The binder's task here is to cover a greasy strip on a helical surface while also satisfying the charges along its edges. The target is a cytochrome c from a Gemmatimonadales bacterium; proteins of this family carry haem and shuttle electrons. The binder is a small protein of 78 residues. Every structure and every outcome below is computed from modelled complexes of the two proteins, not measured, so whether any design really binds is unknown.

Target sequence: MSASRAKFLIPGALLLTLGLTACDSGMDEAALEARLGEMQAELEDRFTPGLHTLMVDLGVRHANLWFAGEAGNWPLADYMVHELEELVEEIEELHPMYREIRVAELIGEMTHPAIEDLEDAVDAGDLAAFQRAYDDLTVACNACHIASDKAELVIQRPTAPVSTNLRFTPER

Starting binder sequence: MIEEKIKKLKIDLDKVEKLPVGSAIRFSNDDGLIVYAFKNKEGFAVFAYDRDENPDTLYPYKARKEGDKLVLEEEEKV

Computed backbone of the complex, before any changes:
């Protein structure tokens, strides 16, 4: 199970079991549903990954994507663009705010155009378009970091893959 | 030059003024210019990016309102 959005939470079967016994004790249905909802929300809050953790993962995906495209391994690049987009959407869902920063609005506004261009370049197998869209995405990362008072976090084209045991070169 | 591209950019002042604090808007044109305007409590932080000539550089600008226009003034590069 993935640690990010996985159901590591205390099993819902435990919550359901408590609900059944509460019905036997005379608790009304509305009060029981409210109690179950509160317990579920508390569990989800405790197990939600922090924004920093998700950004570290996003950095891994950003770095590995470059080497898939540079090698012309378009099936791998396609997988990696999709995974990167899913993580961006997860960040938008789990951390819509960071202090006064509207993270969901910023990351969506900054990255979605570049991600769409990446998808198009990968679908076309177009290395020049891929590199262009990758640079656009990298600049978008930095624009959001500057806006969030994190200008010391400067993202660049990577110099080495993070997943050193992943084969980036295609079979042919 | 990026400065000349910025002078040609039309910014919808109504959209910019309606931005909530902590959000941003992206403007682009067909000259390869991309501009990010970030709303904070003190006003706007503006950055421009020329994807054709300087694809790895964000240029900071100050923004101020003159009537119904948003005027971008160059800052020293940090």
């Amino acid at each position: 199970m993935s640690a990010s959005r996985a159901k590591f939470l205390i099993p819902g079967a435990l919550l359901l079991t408590l609900g059944l016994t509460a019905c036997d004790s005379g608790m009304d249905e509305a009060a029981l549903e409210a109690r179950l909802g509160e317990m579920q929300a508390e569990l989800e809050d405790r197990f939600t990954p922090g924004l920093h953790t998700l950004m570290v993962d996003l950095g891994v995906r950003h770095a590995n994507l470059w080497f898939a495209g540079e090698a012309g391994n378009w099936p791998l690049a396609d997988y990696m663009v999709h995974e990167l987009e899913e993580l961006v959407e997860e960040i938008e869902e789990l951390h819509p705010m960071y202090r006064e920063i509207r993270v969901a609005e910023l990351i969506g506004e900054m990255t979605h155009p570049a991600i769409e261009d990446l998808e198009d370049a990968v679908d076309a197998g177009d290395l020049a378009a891929f590199q262009r869209a990758y640079d656009d995405l990298t600049v978008a990362c930095n624009a959001c970091h500057i806006a969030s008072d994190k200008a010391e976090l400067v993202i660049q084209r990577p110099t080495a893959p993070v997943s050193t045991n992943l084969r980036f070169t295609p079979e042919r | 030059m990026i400065e000349e591209k910025i002078k040609k950019l039309k910014i919808d002042l109504d959209k910019v003024e309606k931005l909530p604090v902590g959000s941003a808007i992206r403007f682009s044109n067909d000259d390869g210019l991309i501009v990010y305007a970030f709303k904070n409590k003190e006003g706007f932080a503006v950055f421009a990016y020329d994807r054709d000539e300087n694809p790895d550089t964000l240029y900071p600008y100050k923004a101020r309102k003159e009537g119904d226009k948003l005027v971008l003034e160059e800052e020293e590069k940090v």

On the target, L106, M110, V139, A143, I146 and A147 offer hydrophobic surface. Around them lie acidic E100, E109, D117, D135 and D136, and basic R102 and R132. The starting binder sets Y36, F38, F47 and L58, all on its strands, against the greasy strip. At the edges, its K41 pairs with the target's E100 and its R51 with D136, while Y49 hydrogen-bonds to D136. The backbones of V21 and G22 hold R102, and that of R26 holds E109. Each variant below is compared with the incumbent, the best design so far.

### D31E

The variant carries one mutation, D31E, in a binder loop, and the modelled interface improves. It becomes the incumbent. Neither D31 nor E31 steadily touches the target, and both are negatively charged. The changes appear elsewhere: Y36 gains a side-chain hydrogen bond to the backbone of the target's M110, F38 moves from M110 and A143 towards I101, and F47 reaches A147. The contacts don't show how E31 would cause this.

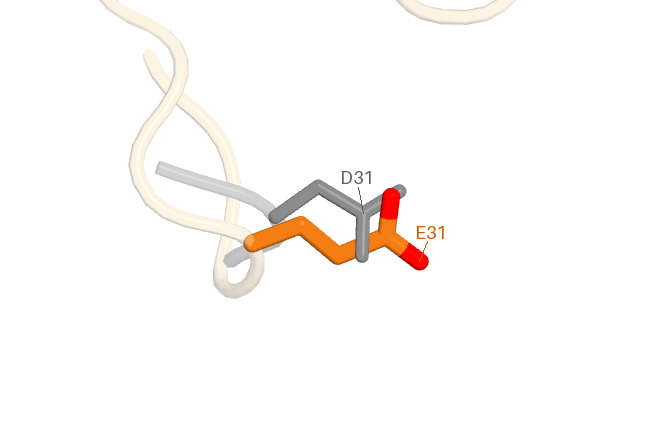
D31E, with the old side chain in gray and the new one in orange; the target, whose residues are blue in these close-ups, has none near enough to draw. Only one of the repeated predictions is pictured each time, with dashes for its possible hydrogen bonds; the text counts only contacts that most of the models share.

### R26W

R26W, on the binder's first strand, makes the modelled interface deteriorate sharply, so the incumbent stays. R26 hydrogen-bonds to the target's E109 through its backbone and lies against P113. W26 instead uses its side chain to bond E109's backbone, and covers both residues. Meanwhile Y36 loses its bond to M110 and F47 its contact with A147. Losing a positive charge beside acidic E109 may contribute, since the new ring is not short of contacts.

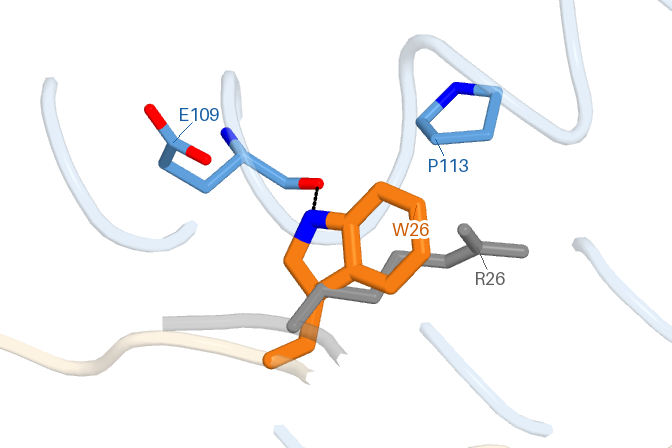
R26W beside the target's E109 and P113.

### L58W

With L58W, on the binder's fourth strand, the modelled interface becomes far worse, and the incumbent is kept. L58 nestles against the target's V139 and A143. W58 keeps A143 but trades V139 for N142 and I146, and nearby Y49 loses both its hydrogen bond and its packing to D136. The likely problem is size: tryptophan is hydrophobic too, but much bulkier than leucine.

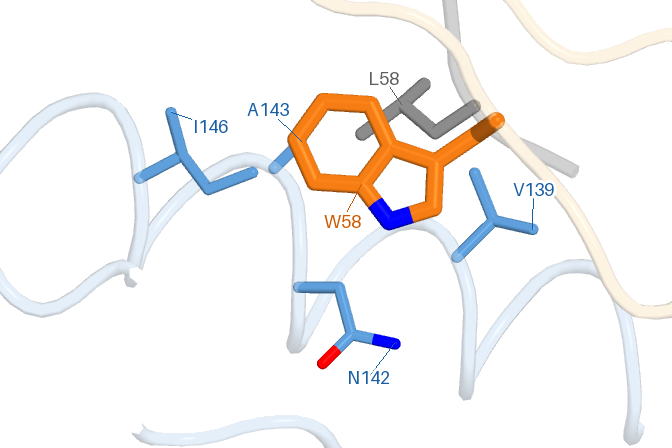
L58W near the target's V139, N142, A143 and I146.

### Y36L

Y36L, on the second strand, brings a severe deterioration in the modelled interface; the incumbent stands. Y36 lies over the target's M110 and A143 and hydrogen-bonds to M110's backbone. For the variant, the model finds no placement it can trust, so no new contacts can be read. Leucine lacks both the aromatic ring and the hydroxyl, and either loss could matter. This variant alone cannot say which.

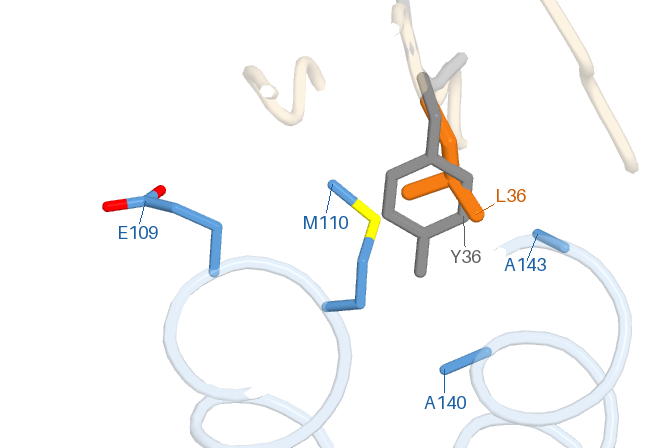
Y36L near the target's E109, M110, A140 and A143.

### A24K/R26Q/K41R

Three mutations arrive together, A24K and R26Q on the first strand and K41R in a loop, and the modelled interface deteriorates greatly. The incumbent is unchanged. In it, A24 touches the target's L106, R26 holds E109 and K41 pairs with E100. The variant has no dependable modelled pose. K24 would bring charge to greasy L106, a plausible handicap, but the three effects cannot be separated.

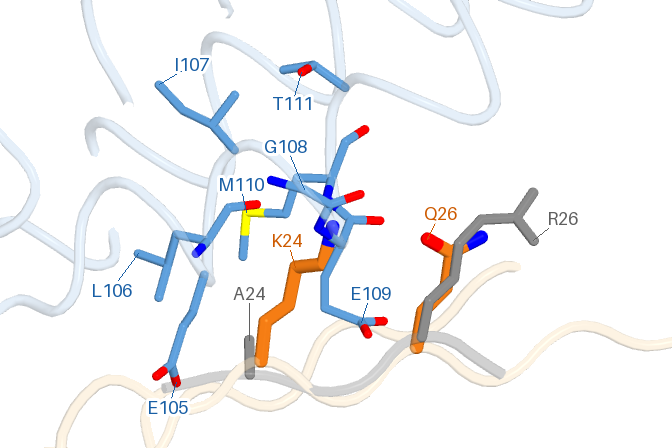
A24K and R26Q, laid onto the earlier pose, near the target's E105, L106, I107, G108, E109, M110 and T111.

### F47I

F47I, on the third strand, leaves the modelled interface about as good as before, and the incumbent is retained. F47 rests against the target's I146 and A147; I47 covers I146 and A143 instead. L58 gains I146, while Y36 loses its bond to M110's backbone. Both side chains are hydrophobic, which probably explains why this greasy patch tolerates either.

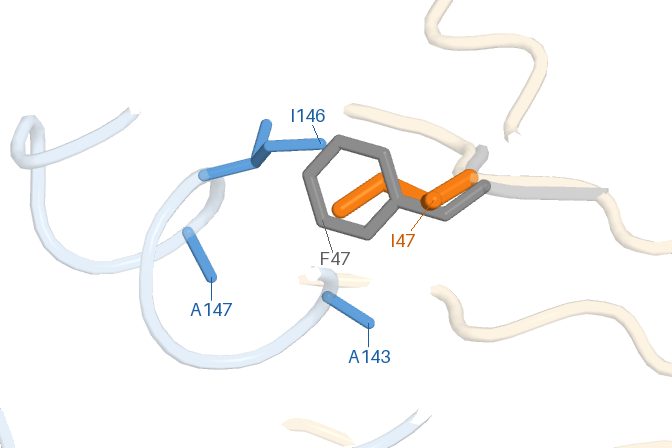
F47I against the target's A143, I146 and A147.

### F38I/R51E/D52T

This variant joins F38I on the second strand to R51E and D52T in a loop, and its modelled interface is far worse. It is not carried forward. F38 fills space beside the target's I101, L106 and A147, R51 forms a salt bridge with D136 despite lying close to R132, and D52 only grazes R132. No reliable new pose emerges. E51 would face D136 with like charge, a likely penalty, though the other mutations may share the blame.

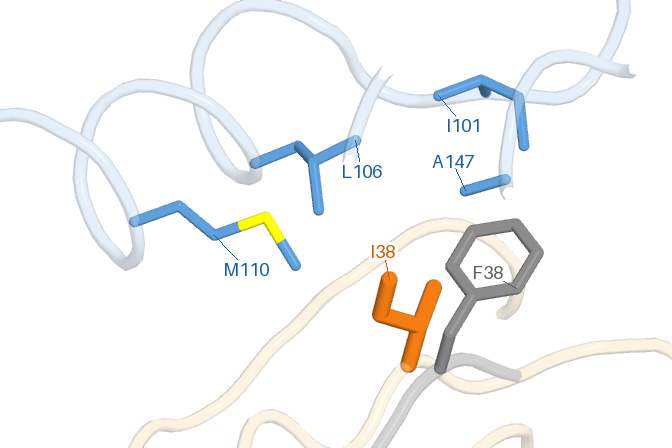
F38I near the target's I101, L106, M110 and A147.

### A24V/L58Q

A24V and L58Q together cause a large deterioration in the modelled interface, leaving the incumbent in place. A24 touches the target's L106, and L58 covers V139 and A143. Again the model offers no trustworthy arrangement. Placing polar glutamine against V139 and A143 is a plausible weakness, but A24V has not been tested apart from it.

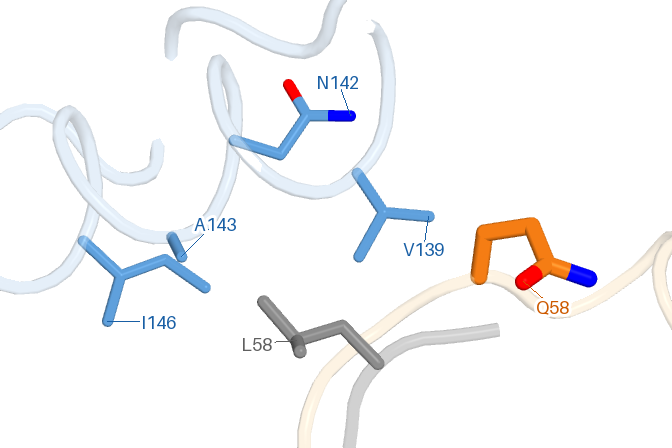
L58Q, laid onto the earlier pose, near the target's V139, N142, A143 and I146.

### L58K

L58K, alone this time, makes the modelled interface worse, and the incumbent remains. K58 gives up the target's V139 and A143 for a faint contact with N142. Y49 also loses its hydrogen bond to D136, while S23 gains one to E105. A charged side chain probably serves poorly where leucine had covered hydrophobic surface.

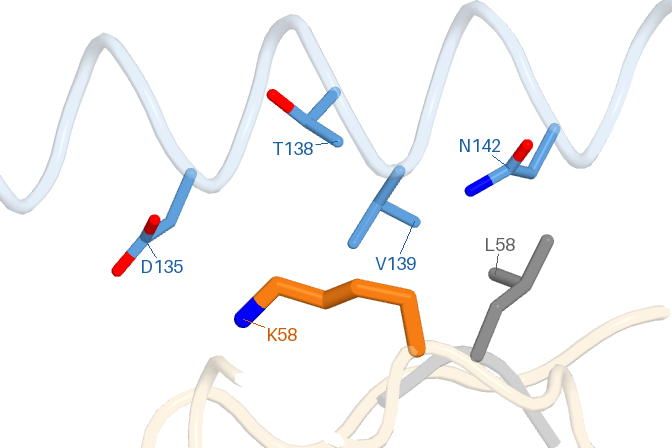
L58K, with the old binder laid onto the new pose, near the target's D135, T138, V139 and N142.

### R26L/F38I

R26L and F38I together leave the modelled interface far worse, so neither is kept. R26 had held the target's E109 through its backbone and touched P113; F38 had filled the space by I101, L106 and A147. The variant has no confident placement. Leucine removes the positive charge near E109 and isoleucine removes an aromatic ring, but the result cannot be divided between them.

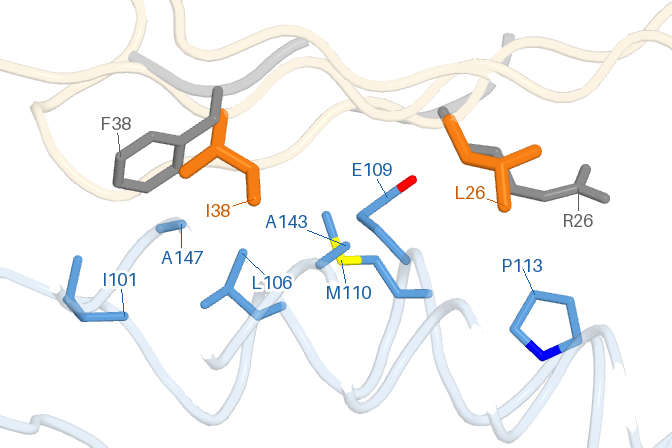
R26L and F38I near the target's I101, L106, E109, M110, P113, A143 and A147.

### P60V

P60V, on the fourth strand, improves the modelled interface and becomes part of the incumbent. P60 had no steady contact with the target, whereas V60 rests against I146. In exchange, A24 lets go of L106 and Y36 of A143. The added hydrophobic contact with I146 is a reasonable explanation for the gain.

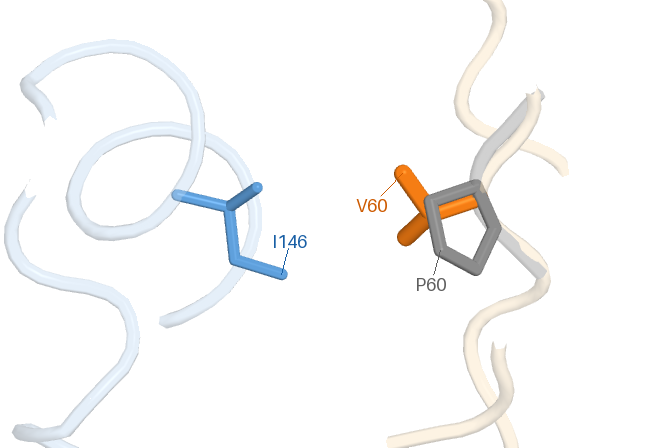
P60V beside the target's I146.

### Y36F/Y49F

Y36F and Y49F, on neighbouring strands, together improve the modelled interface, and both enter the incumbent. F36 covers the target's M110, A140 and A143, where Y36 had rested on M110 alone. F49 gives up Y49's hydrogen bond to D136 but touches D135, D136 and V139. Elsewhere, I34 gains D136, while R51 loses it and L58 loses V139. A less polar ring may suit the surface under position 36, but this pair cannot show which mutation helps.

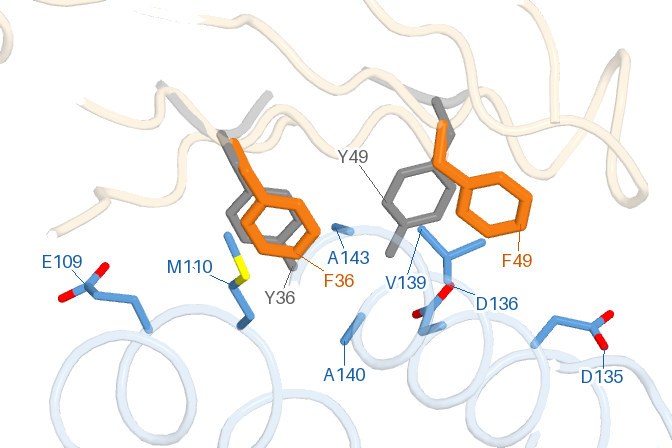
Y36F and Y49F near the target's E109, M110, D135, D136, V139, A140 and A143.

### F36Y/D56N

F36Y returns tyrosine to position 36 and D56N alters a loop; together they worsen the modelled interface. The incumbent keeps F36 and D56. Y36 regains a side-chain hydrogen bond to the backbone of the target's M110 but loses A140 and A143. N56 brushes D135, which D56 did not steadily touch. The lost hydrophobic cover may outweigh the new bond, though D56N is a second possible cause.

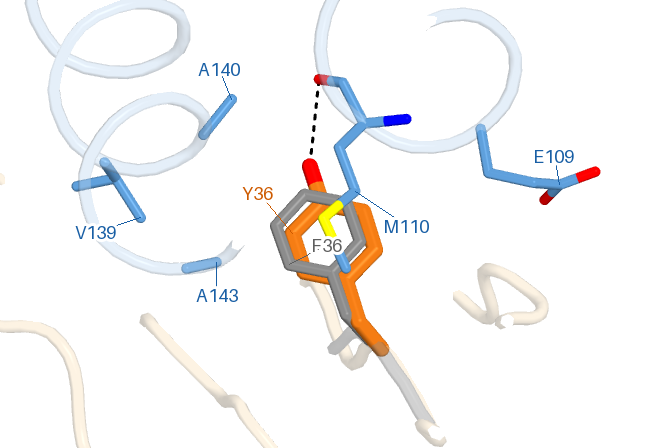
F36Y, from the variant that also carries D56N, near the target's E109, M110, V139, A140 and A143.

### F36Y

F36Y by itself also worsens the modelled interface, and the incumbent retains F36. The same exchange appears: a hydrogen bond to the backbone of M110 for contact with A140 and A143. With no partner mutation, this variant isolates position 36. Phenylalanine is predicted to be better there, probably because hydrophobic cover is worth more than the hydroxyl's bond.

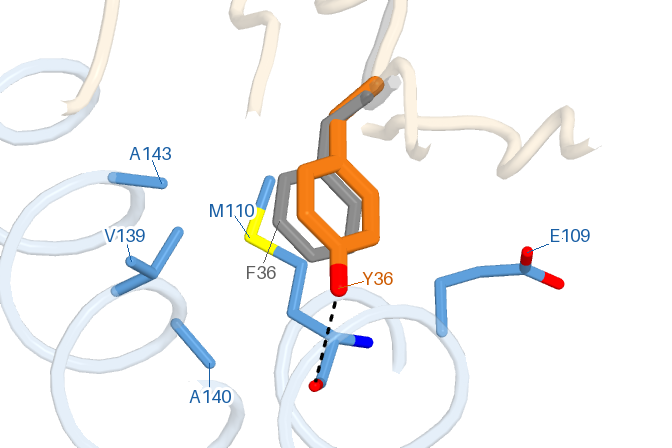
F36Y as a single mutation near the target's E109, M110, V139, A140 and A143.

### F49Y/D52N/D56N

F49Y restores tyrosine on the third strand, while D52N and D56N each remove a negative charge from a loop. The modelled interface improves, and all three mutations join the incumbent. Y49 recovers its hydrogen bond to the target's D136. N52 lightly touches R132, and N56 lightly touches D135 and V139. R51 now forms a salt bridge with D117, and L58 regains V139. Less negative charge near D135 may help, but no single mutation can claim the gain.

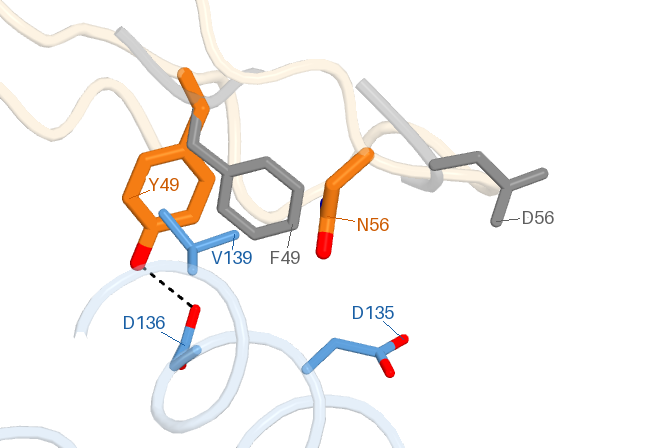
F49Y and D56N near the target's D135, D136 and V139.

### R26K/Y49F/N56A

R26K, Y49F and N56A together make the modelled interface much worse, and the incumbent holds. K26 keeps the positive charge but only skims the target's E109 and P113, without R26's backbone bond. F49 again lacks the bond to D136, and R51 loses its salt bridge with D117. These losses fit the decline but don't apportion it. Charge alone, at least, doesn't rescue position 26 in this company.

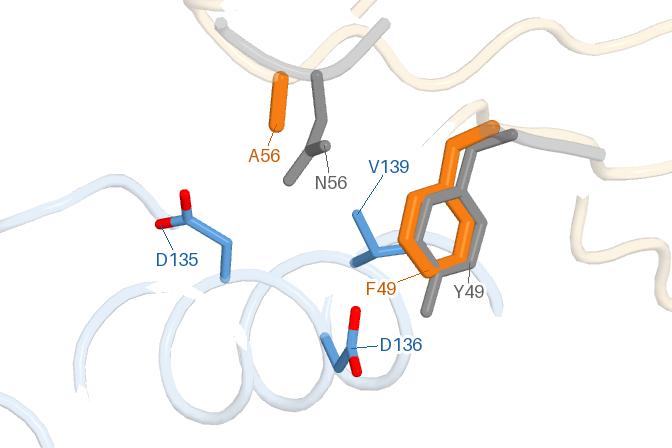
Y49F and N56A near the target's D135, D136 and V139.

### R26T/K41E/Y49R

R26T, K41E and Y49R bring another large deterioration in the modelled interface, so the incumbent is unchanged. T26 makes extra hydrogen bonds to the target's E109, and R49 forms a salt bridge with D136. But E41 loses K41's pairing with E100, and R51 loses D117. Placing glutamate near E100 sets like charges together, a likely cost, although the mutations were not separated.

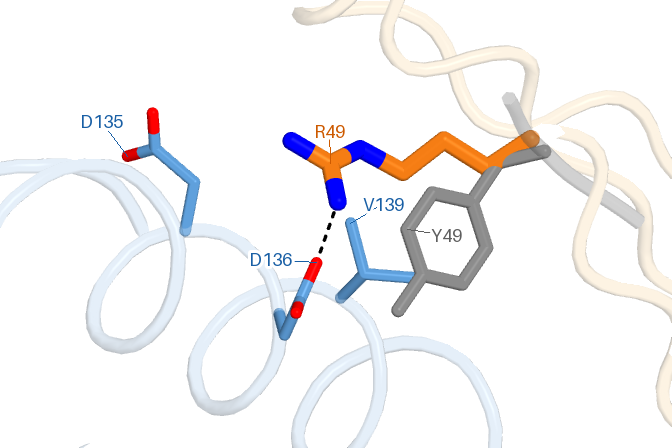
Y49R near the target's D135, D136 and V139.

### The best design

The best design overall is the F49Y/D52N/D56N variant. Relative to the start it carries D31E, Y36F, D52N, D56N and P60V, with Y49 back in its original form. Its modelled interface is far better than the starting one.

Final binder sequence: MIEEKIKKLKIDLDKVEKLPVGSAIRFSNDEGLIVFAFKNKEGFAVFAYDRNENPNTLYVYKARKEGDKLVLEEEEKV

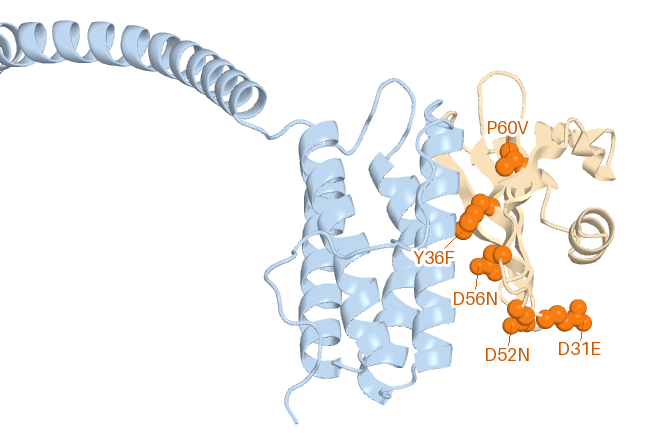
The whole final complex, with the target in pale blue, the binder in pale orange and the side chains that differ from the start as orange spheres.

### What this target wants from a binder

The predictions favor a hydrophobic centre with charges matched at its rim. At binder position 36, facing the target's M110 and A143, they favor phenylalanine over tyrosine, and leucine fares badly. Position 58 favors leucine against V139, N142 and A143: tryptophan and lysine each do worse alone, and glutamine fails in company. Position 47 accepts phenylalanine or isoleucine near I146, and valine at 60 adds useful cover there. F38 is worth keeping beside I101, L106 and A147, though isoleucine was tried only alongside other mutations.

At the rim, keep R26 by E109 and P113. Every replacement tried there accompanies a large decline, though only tryptophan was tested alone. Keep K41 facing E100 and R51 facing D117 and D136; reversing either charge appears only in much worse combinations. Y49 can bond D136, but its value over phenylalanine remains unsettled, as does the separate worth of N52 and N56. E31 helps without a visible reason.

Above all, avoid bulky or charged side chains against V139 and A143, and be wary of negative charge facing the target's acidic residues. An extra hydrogen bond or salt bridge does not guarantee a better predicted interface if established contacts are lost to make it.